User: How does a small helical binder grip a site that mixes greasy side chains with charged ones, covering the first without burying the second unpaired? The target is UPF0125 protein G3A44_02780 from Betaproteobacteria.

Target: MGVNPVLNVTVAYSPVPAQVDQVALRLPAGSTLVQALQASGLPERHGLGPLESLKAGVWMKLRPLDTPLRDQDRVEIYRPLKVDPKEARRQRYRRSKATVAEGERPAA

Starting binder: QSEEEGMEALKAMVAEAQDLEDFGVGLYVEFQDLVRREGLSPSRALAIVRRRFREIRDEYRRQQ

Folding the sequences together gives this model.
């Protein structure tokens, strides 16, 4: 029974601007980014949806979920930042149309 | 307390750069580590993280 190398990594998520939830993990050598996300419990704790839909990276650089990790890596789960540009235009357009209609606040 | 003010300043900086808001978590963690684990004053930690943010922003926008 040989000694297997382990990785000491952290996984961080910011559920609200300026707030951080960070977890320290020990993972087997060869562990990937997605395995760290799952082992951290952060996706479940914060209701982030399926692992394959997450944006994540290491040391503030976006990486594929199958990226192998190195010892002392800091894994970060990123929030979806933006509404699709088409959706943003549609949202603004709808609000403008609703304001013109009859002068009453619409039910949107 | 003054750590909280530093985090609020980082929040405002990240919010101003909307295309980079996704990366805010790394800046918040770096700031907290500098203050809590390395013992830097919040103002010095903030200066370091602001410089780091500008470097990341410049690199990110070159790739756009």
């Amino acid at each position: 029974m040989g000694v297997n190398p382990v990785l000491n990594v952290t996984v961080a998520y910011s559920p609200v601007p300026a707030q951080v939830d960070q977890v320290a993990l020990r993972l087997p050598a060869g562990s990937t980014l997605v395995q760290a996300l799952q082992a951290s419990g952060l996706p479940e704790r914060h209701g982030l949806g399926p692992l394959e839909s997450l944006k994540a990276g290491v040391w503030m650089k976006l990486r594929p979920l199958d990226t192998p990790l190195r010892d002392q890596d800091r894994v970060e789960i990123y929030r979806p930042l933006k509404v699709d540009p088409k959706e943003a235009r549609r949202q603004r357009y709808r609000r403008s149309k609703a304001t013109v209609a009859e002068g009453e606040r619409p039910a949107a | 307390q003054s750590e909280e003010e530093g985090m609020e300043a980082l929040k405002a900086m990240v919010a101003e750069a909307q295309d980079l808001e996704d990366f805010g978590v790394g800046l918040y963690v770096e700031f907290q580590d500098l203050v809590r684990r390395e013992g830097l004053s919040p103002s010095r930690a903030l200066a370091i993280v602001r410089r780091r943010f500008r470097e990341i922003r410049d690199e990110y926008r070159r790739q756009q």

Model: It lays its second helix across the target's strands and loops, meeting A12, V20, M60 and Y78 amid charged R74, E76 and R79. All structures and outcomes here are computed predictions about the interface, not measurements. Each round mutates the template, the best binder so far, and residues are the binder's unless assigned to the target.

User: What does K11A do in helix 1, where lysine lies against target P17 and A18?

Model: It is expected to help greatly, and becomes the template. Alanine keeps both contacts, and V29 now reaches target Q22. This nonpolar stretch of loop probably suits a methyl group better than a long, charged chain.

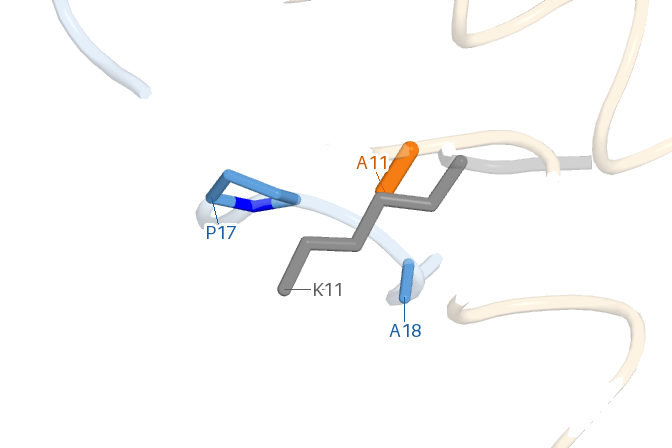
K11A beside target P17 and A18, with the old side chain gray, the new one orange and target residues blue. Dashes in these pictures mark polar contacts in a single prediction; the discussion ignores those that don't recur across predictions.

User: And V25N/I56L/Y60L? V25 nestles among target A12, Y13, S14, E76 and Y78. In helix 3, I56 touches target M60, while binder Y60 has no steady partner.

Model: The set is expected to hurt badly, and no reliable binding arrangement emerges. Burying a polar amide in valine's place may be costly, though its effect is not isolated.

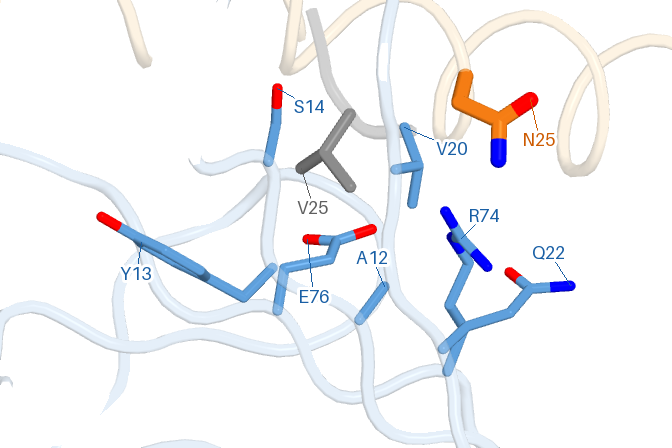
V25N among target A12, Y13, S14 and E76.

User: What about Q18R/V25I/L27Y? Besides V25, this changes Q18, which lacks steady contact, and L27, which rests on target M60.

Model: These are also expected to hurt considerably. I25 additionally reaches target V20 and Y27 stays on target M60, but the binder shifts and F23 loses that methionine. Extra bulk may disturb how the helix sits.

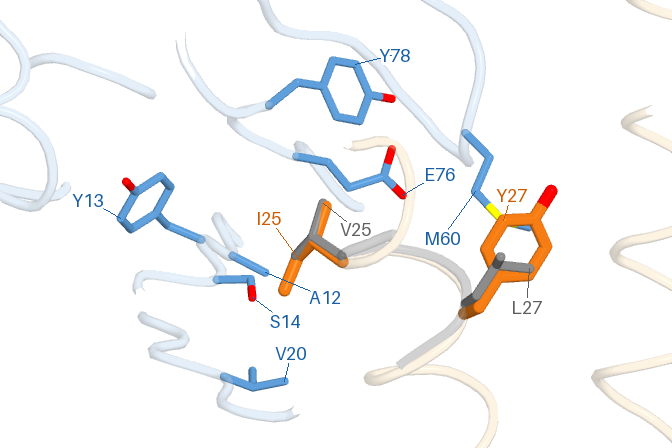
V25I and L27Y with target A12, V20, M60 and Y78.

User: How does F23Y/Q32K/I56Y fare? F23 and I56 both contact target M60, and Q32 grazes target V20.

Model: It is expected to hurt. Y23 touches target M60 and Y78, Y56 hydrogen-bonds to that methionine's backbone, and K32 has no steady partner. These contacts do not readily explain the decline.

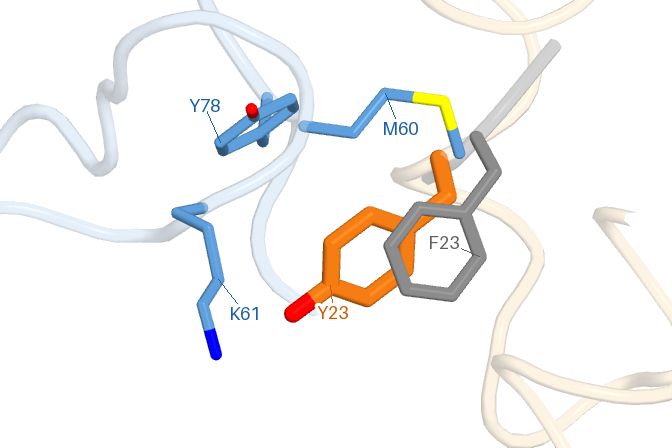
F23Y near target M60, K61 and Y78.

User: Take D22P alone. The aspartate forms a salt bridge with target K55 and leans on target Y78.

Model: Little change is expected, so the template stays. Proline meets target Y78, R79 and L81, perhaps making up in packing what it loses in charge pairing.

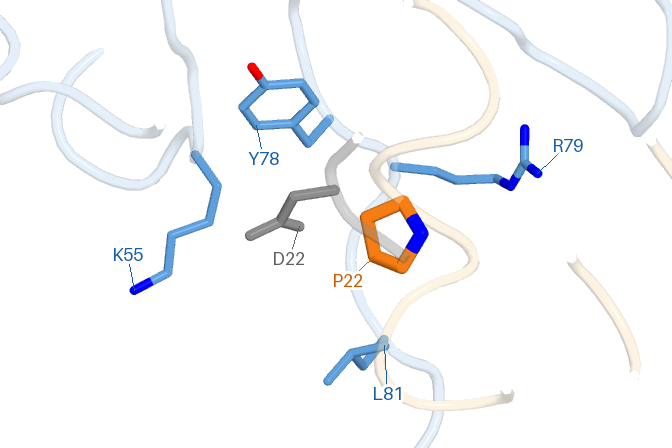
D22P with target K55, Y78, R79 and L81.

User: Suppose it comes within E4R/Q18P/D22P, where neither E4 nor Q18 steadily touches the target?

Model: Together they are expected to help, and all three enter the template. P22 and F23 lie against target Y78, while R4 and P18 have no steady contacts. Since D22P alone is neutral, the gain presumably involves the others, perhaps through proline shaping the start of helix 2.

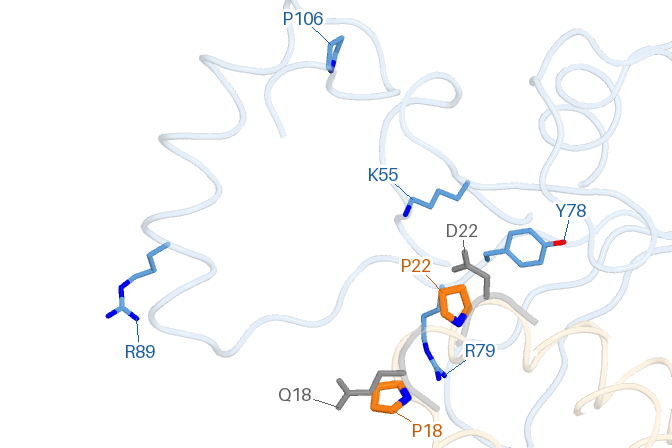
D22P and Q18P with target K55, Y78 and R79.

User: What of E8K/A11V/E21Q? E8 brushes target A18, A11 sits on target P17 and A18, and E21 pairs with target R79.

Model: This combination is expected to hurt. V11 keeps its neighbors, but the salt bridge disappears, as does Y28's hydrogen bond to the backbone of target A18. Lost charge pairing or crowding at the loop could be responsible.

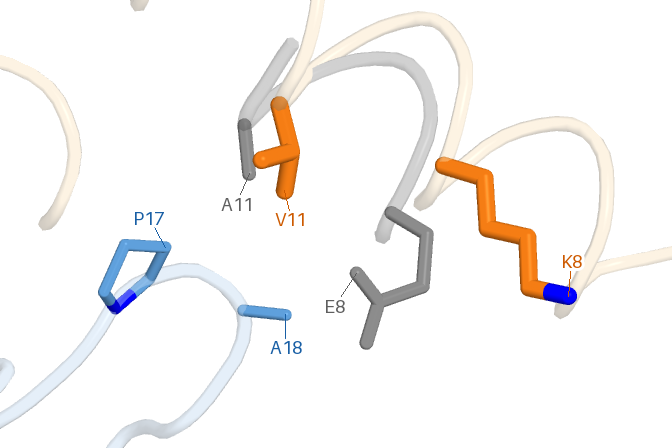
A11V and E8K beside target P17 and A18.

User: And E21T/V25I/G26H? Along with the salt-bridging glutamate and the enclosed valine, it changes a glycine that skims target M60 and E76.

Model: It is expected to hurt severely. H26 contacts target W59 and M60 and hydrogen-bonds to target E76, yet the salt bridge goes and L27 leaves target M60. Larger residues at 25 and 26 may prevent close approach.

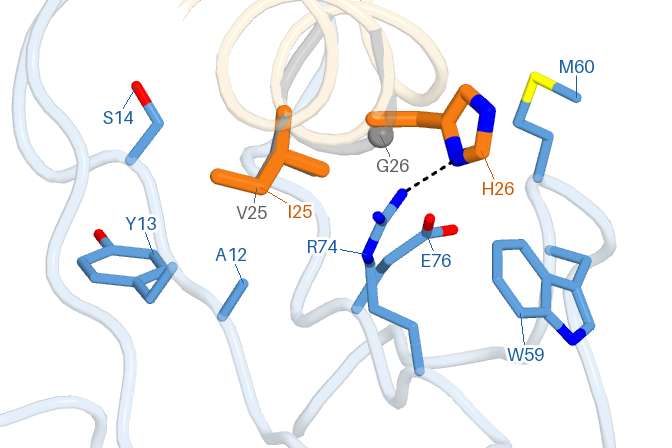
V25I and G26H with target A12, W59, M60 and E76.

User: Does E59W matter? That helix 3 glutamate only just reaches target K61.

Model: The mutation is expected to hurt. Tryptophan finds no steady partner, so it probably trades a weak charge attraction for exposed greasy surface.

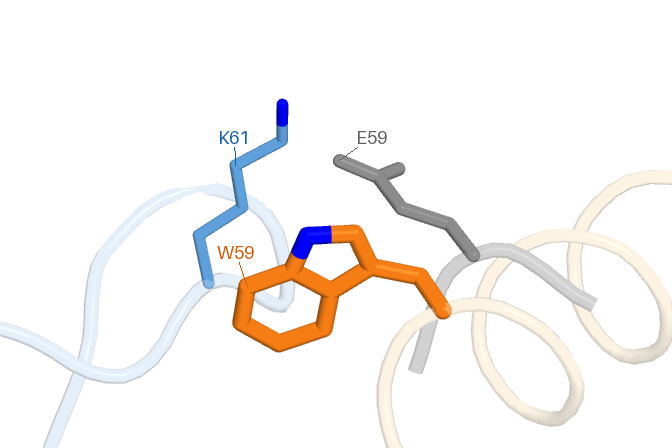
E59W near target K61.

User: Consider P22I/F23T/V29E. P22 touches target Y78, F23 spans target M60 and Y78, and V29 meets target V20, Q22 and R74.

Model: They are expected to hurt a great deal, leaving the binder's placement uncertain. Removing an aromatic ring and putting charge beside target V20 are both plausible causes.

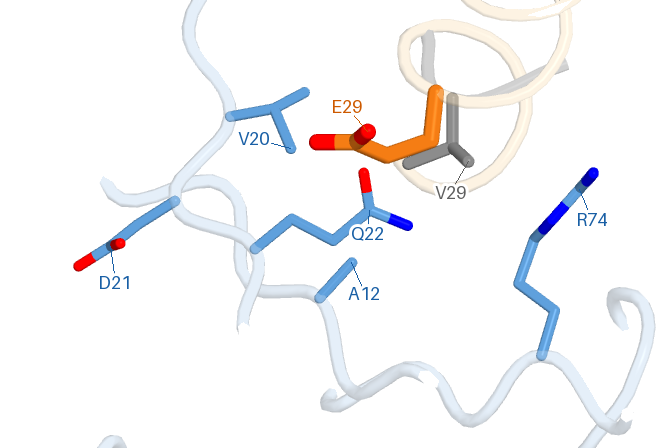
V29E, overlaid on the template's pose, with target V20, Q22 and R74.

User: What happens with V25Y/V29D/R52F? Both valines face the target's strands, and R52 lightly touches target W59 and M60.

Model: This too is expected to hurt heavily, with no dependable pose. Tyrosine may be too large for valine's space, and aspartate costly to bury, but their effects cannot be separated.

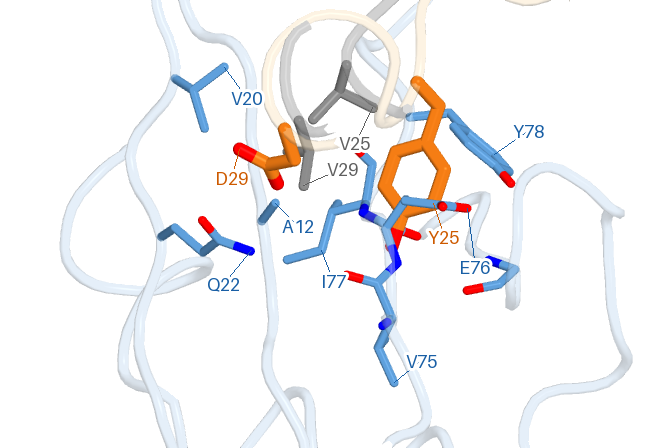
V25Y and V29D, overlaid on the template's pose, with target A12, V20, E76 and Y78.

User: How about V14I/V29A/I56W? V14 has no steady contact, V29 meets target V20, Q22 and R74, and I56 rests on target M60.

Model: The trio is expected to help greatly, giving a new template. A29 retains only target R74, while Q32 and D33 gain hydrogen bonds to target Q22. W56 covers target M60 and hydrogen-bonds to its backbone; I14 has no steady partner. Alanine may let polar neighbors approach, and the indole offers both surface and a hydrogen-bond donor, but no mutation can take sole credit.

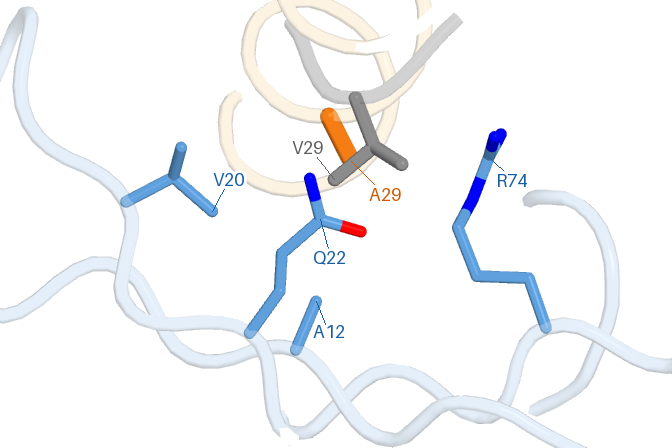
V29A with target A12, V20, Q22 and R74.

User: And A11K/D19G/L27Y? A11 adjoins target P17 and A18, D19 grazes target L81, and L27 contacts target M60.

Model: These are expected to hurt sharply. K11 and Y27 keep the same partners, so contacts explain little, although the result agrees with the earlier preference for alanine at 11.

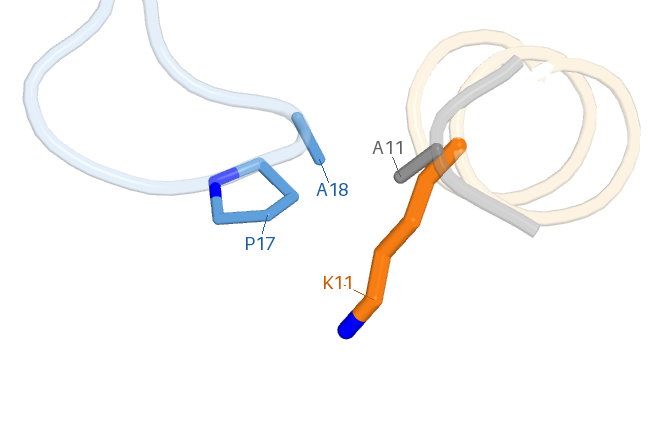
A11K beside target P17 and A18.

User: What if the set is A11K/Q32F/R37M? Q32 touches target V20 and hydrogen-bonds to target Q22, while R37 lacks steady contact.

Model: That is expected to hurt. F32 stays against target V20 but cannot make the hydrogen bond. This loss and the returning lysine may both contribute.

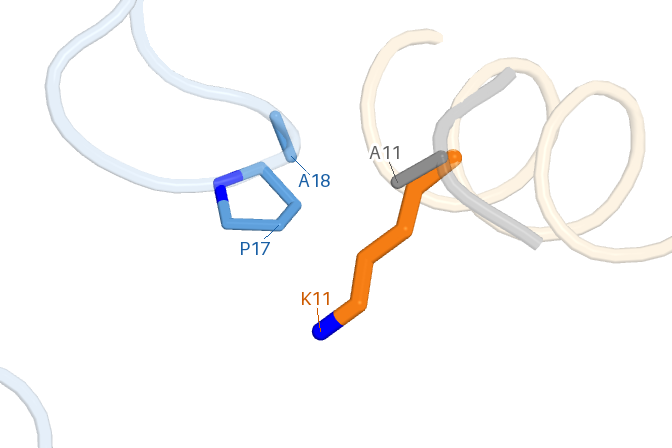
A11K against the target loop at P17 and A18.

User: Where does D19N/E21I/A29L land? The original residues meet target L81 (faintly), R79 and R74, respectively.

Model: It is expected to hurt badly. L29 adds target A12 and V20, but both hydrogen bonds to target Q22 vanish, along with E21's salt bridge. Leucine may prop the helix away from its polar partners.

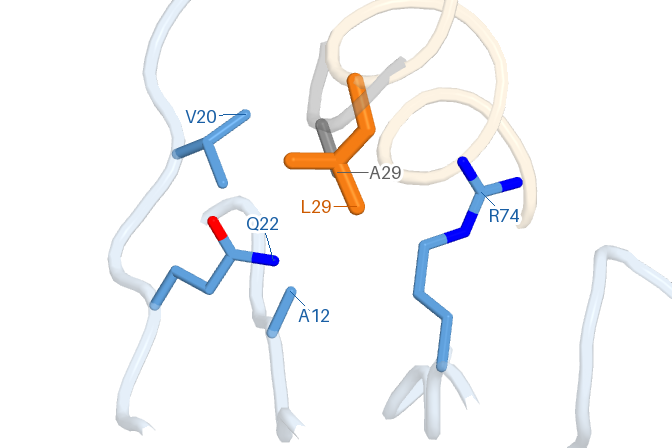
A29L among target A12, V20, Q22 and R74.

User: What does P22M do, given that proline now rests on target L81?

Model: It is expected to make little difference, and proline stays. Methionine touches target Y78 instead, and E21's salt bridge is lost, suggesting that this edge accepts alternative contacts.

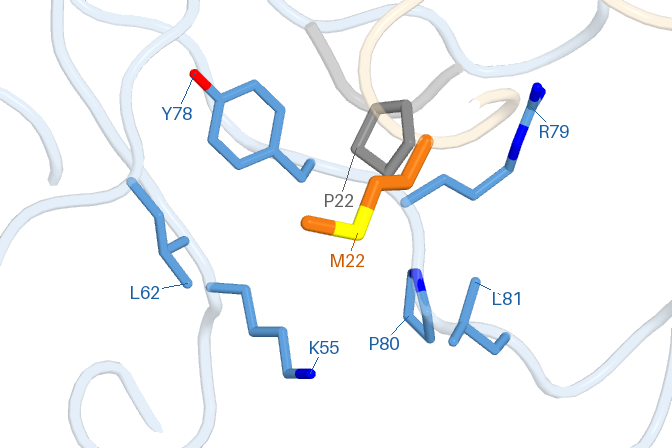
P22M with target Y78, R79 and L81.

User: And V25F alone, replacing the valine among target A12, Y13, S14, E76 and Y78?

Model: By itself it is expected to hurt severely. Phenylalanine touches only target S14 and R79, and F23 loses target M60. The ring apparently cannot fit where valine does.

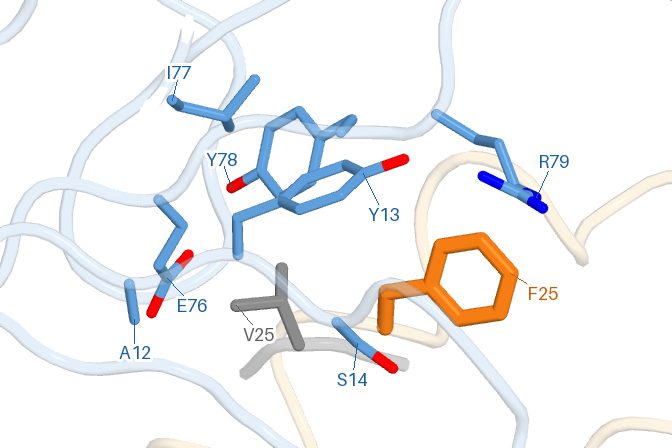
V25F with target A12, S14, Y78 and R79.

User: Which design is best overall, and what does this target want?

Model: The best carries E4R/K11A/V14I/Q18P/D22P/V29A/I56W and is predicted to be far better than the start: QSEREGMEALAAMIAEAPDLEPFGVGLYAEFQDLVRREGLSPSRALAIVRRRFREWRDEYRRQQ

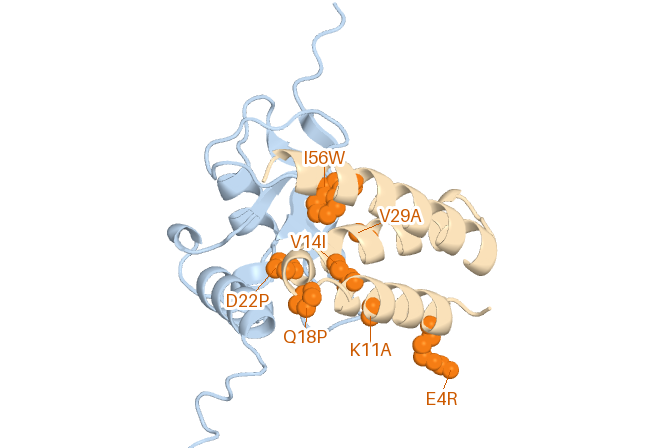
The whole complex, with the target pale blue, the binder pale orange and side chains that differ from the start as orange spheres.

The predictions favor a compact, nonpolar center: valine at 25 against the target's strands, and alanine at 11 beside target P17 and A18, a loop that M7 and Y28 also hold. Alanine looks suitable at 29, though that evidence comes from combined mutations. Larger hydrophobic groups belong around target M60, where F23, L27 and W56 gather. Polar partners complete the rim, with Q32 and D33 bonding to target Q22 and E21 pairing with target R79, while position 22 tolerates several side chains.

The predictions disfavor lysine at 11, phenylalanine at 25 and tryptophan at 59. Every combination that puts extra bulk or polarity at 25 or 29 also fares much worse, even when the new side chain touches more of the target.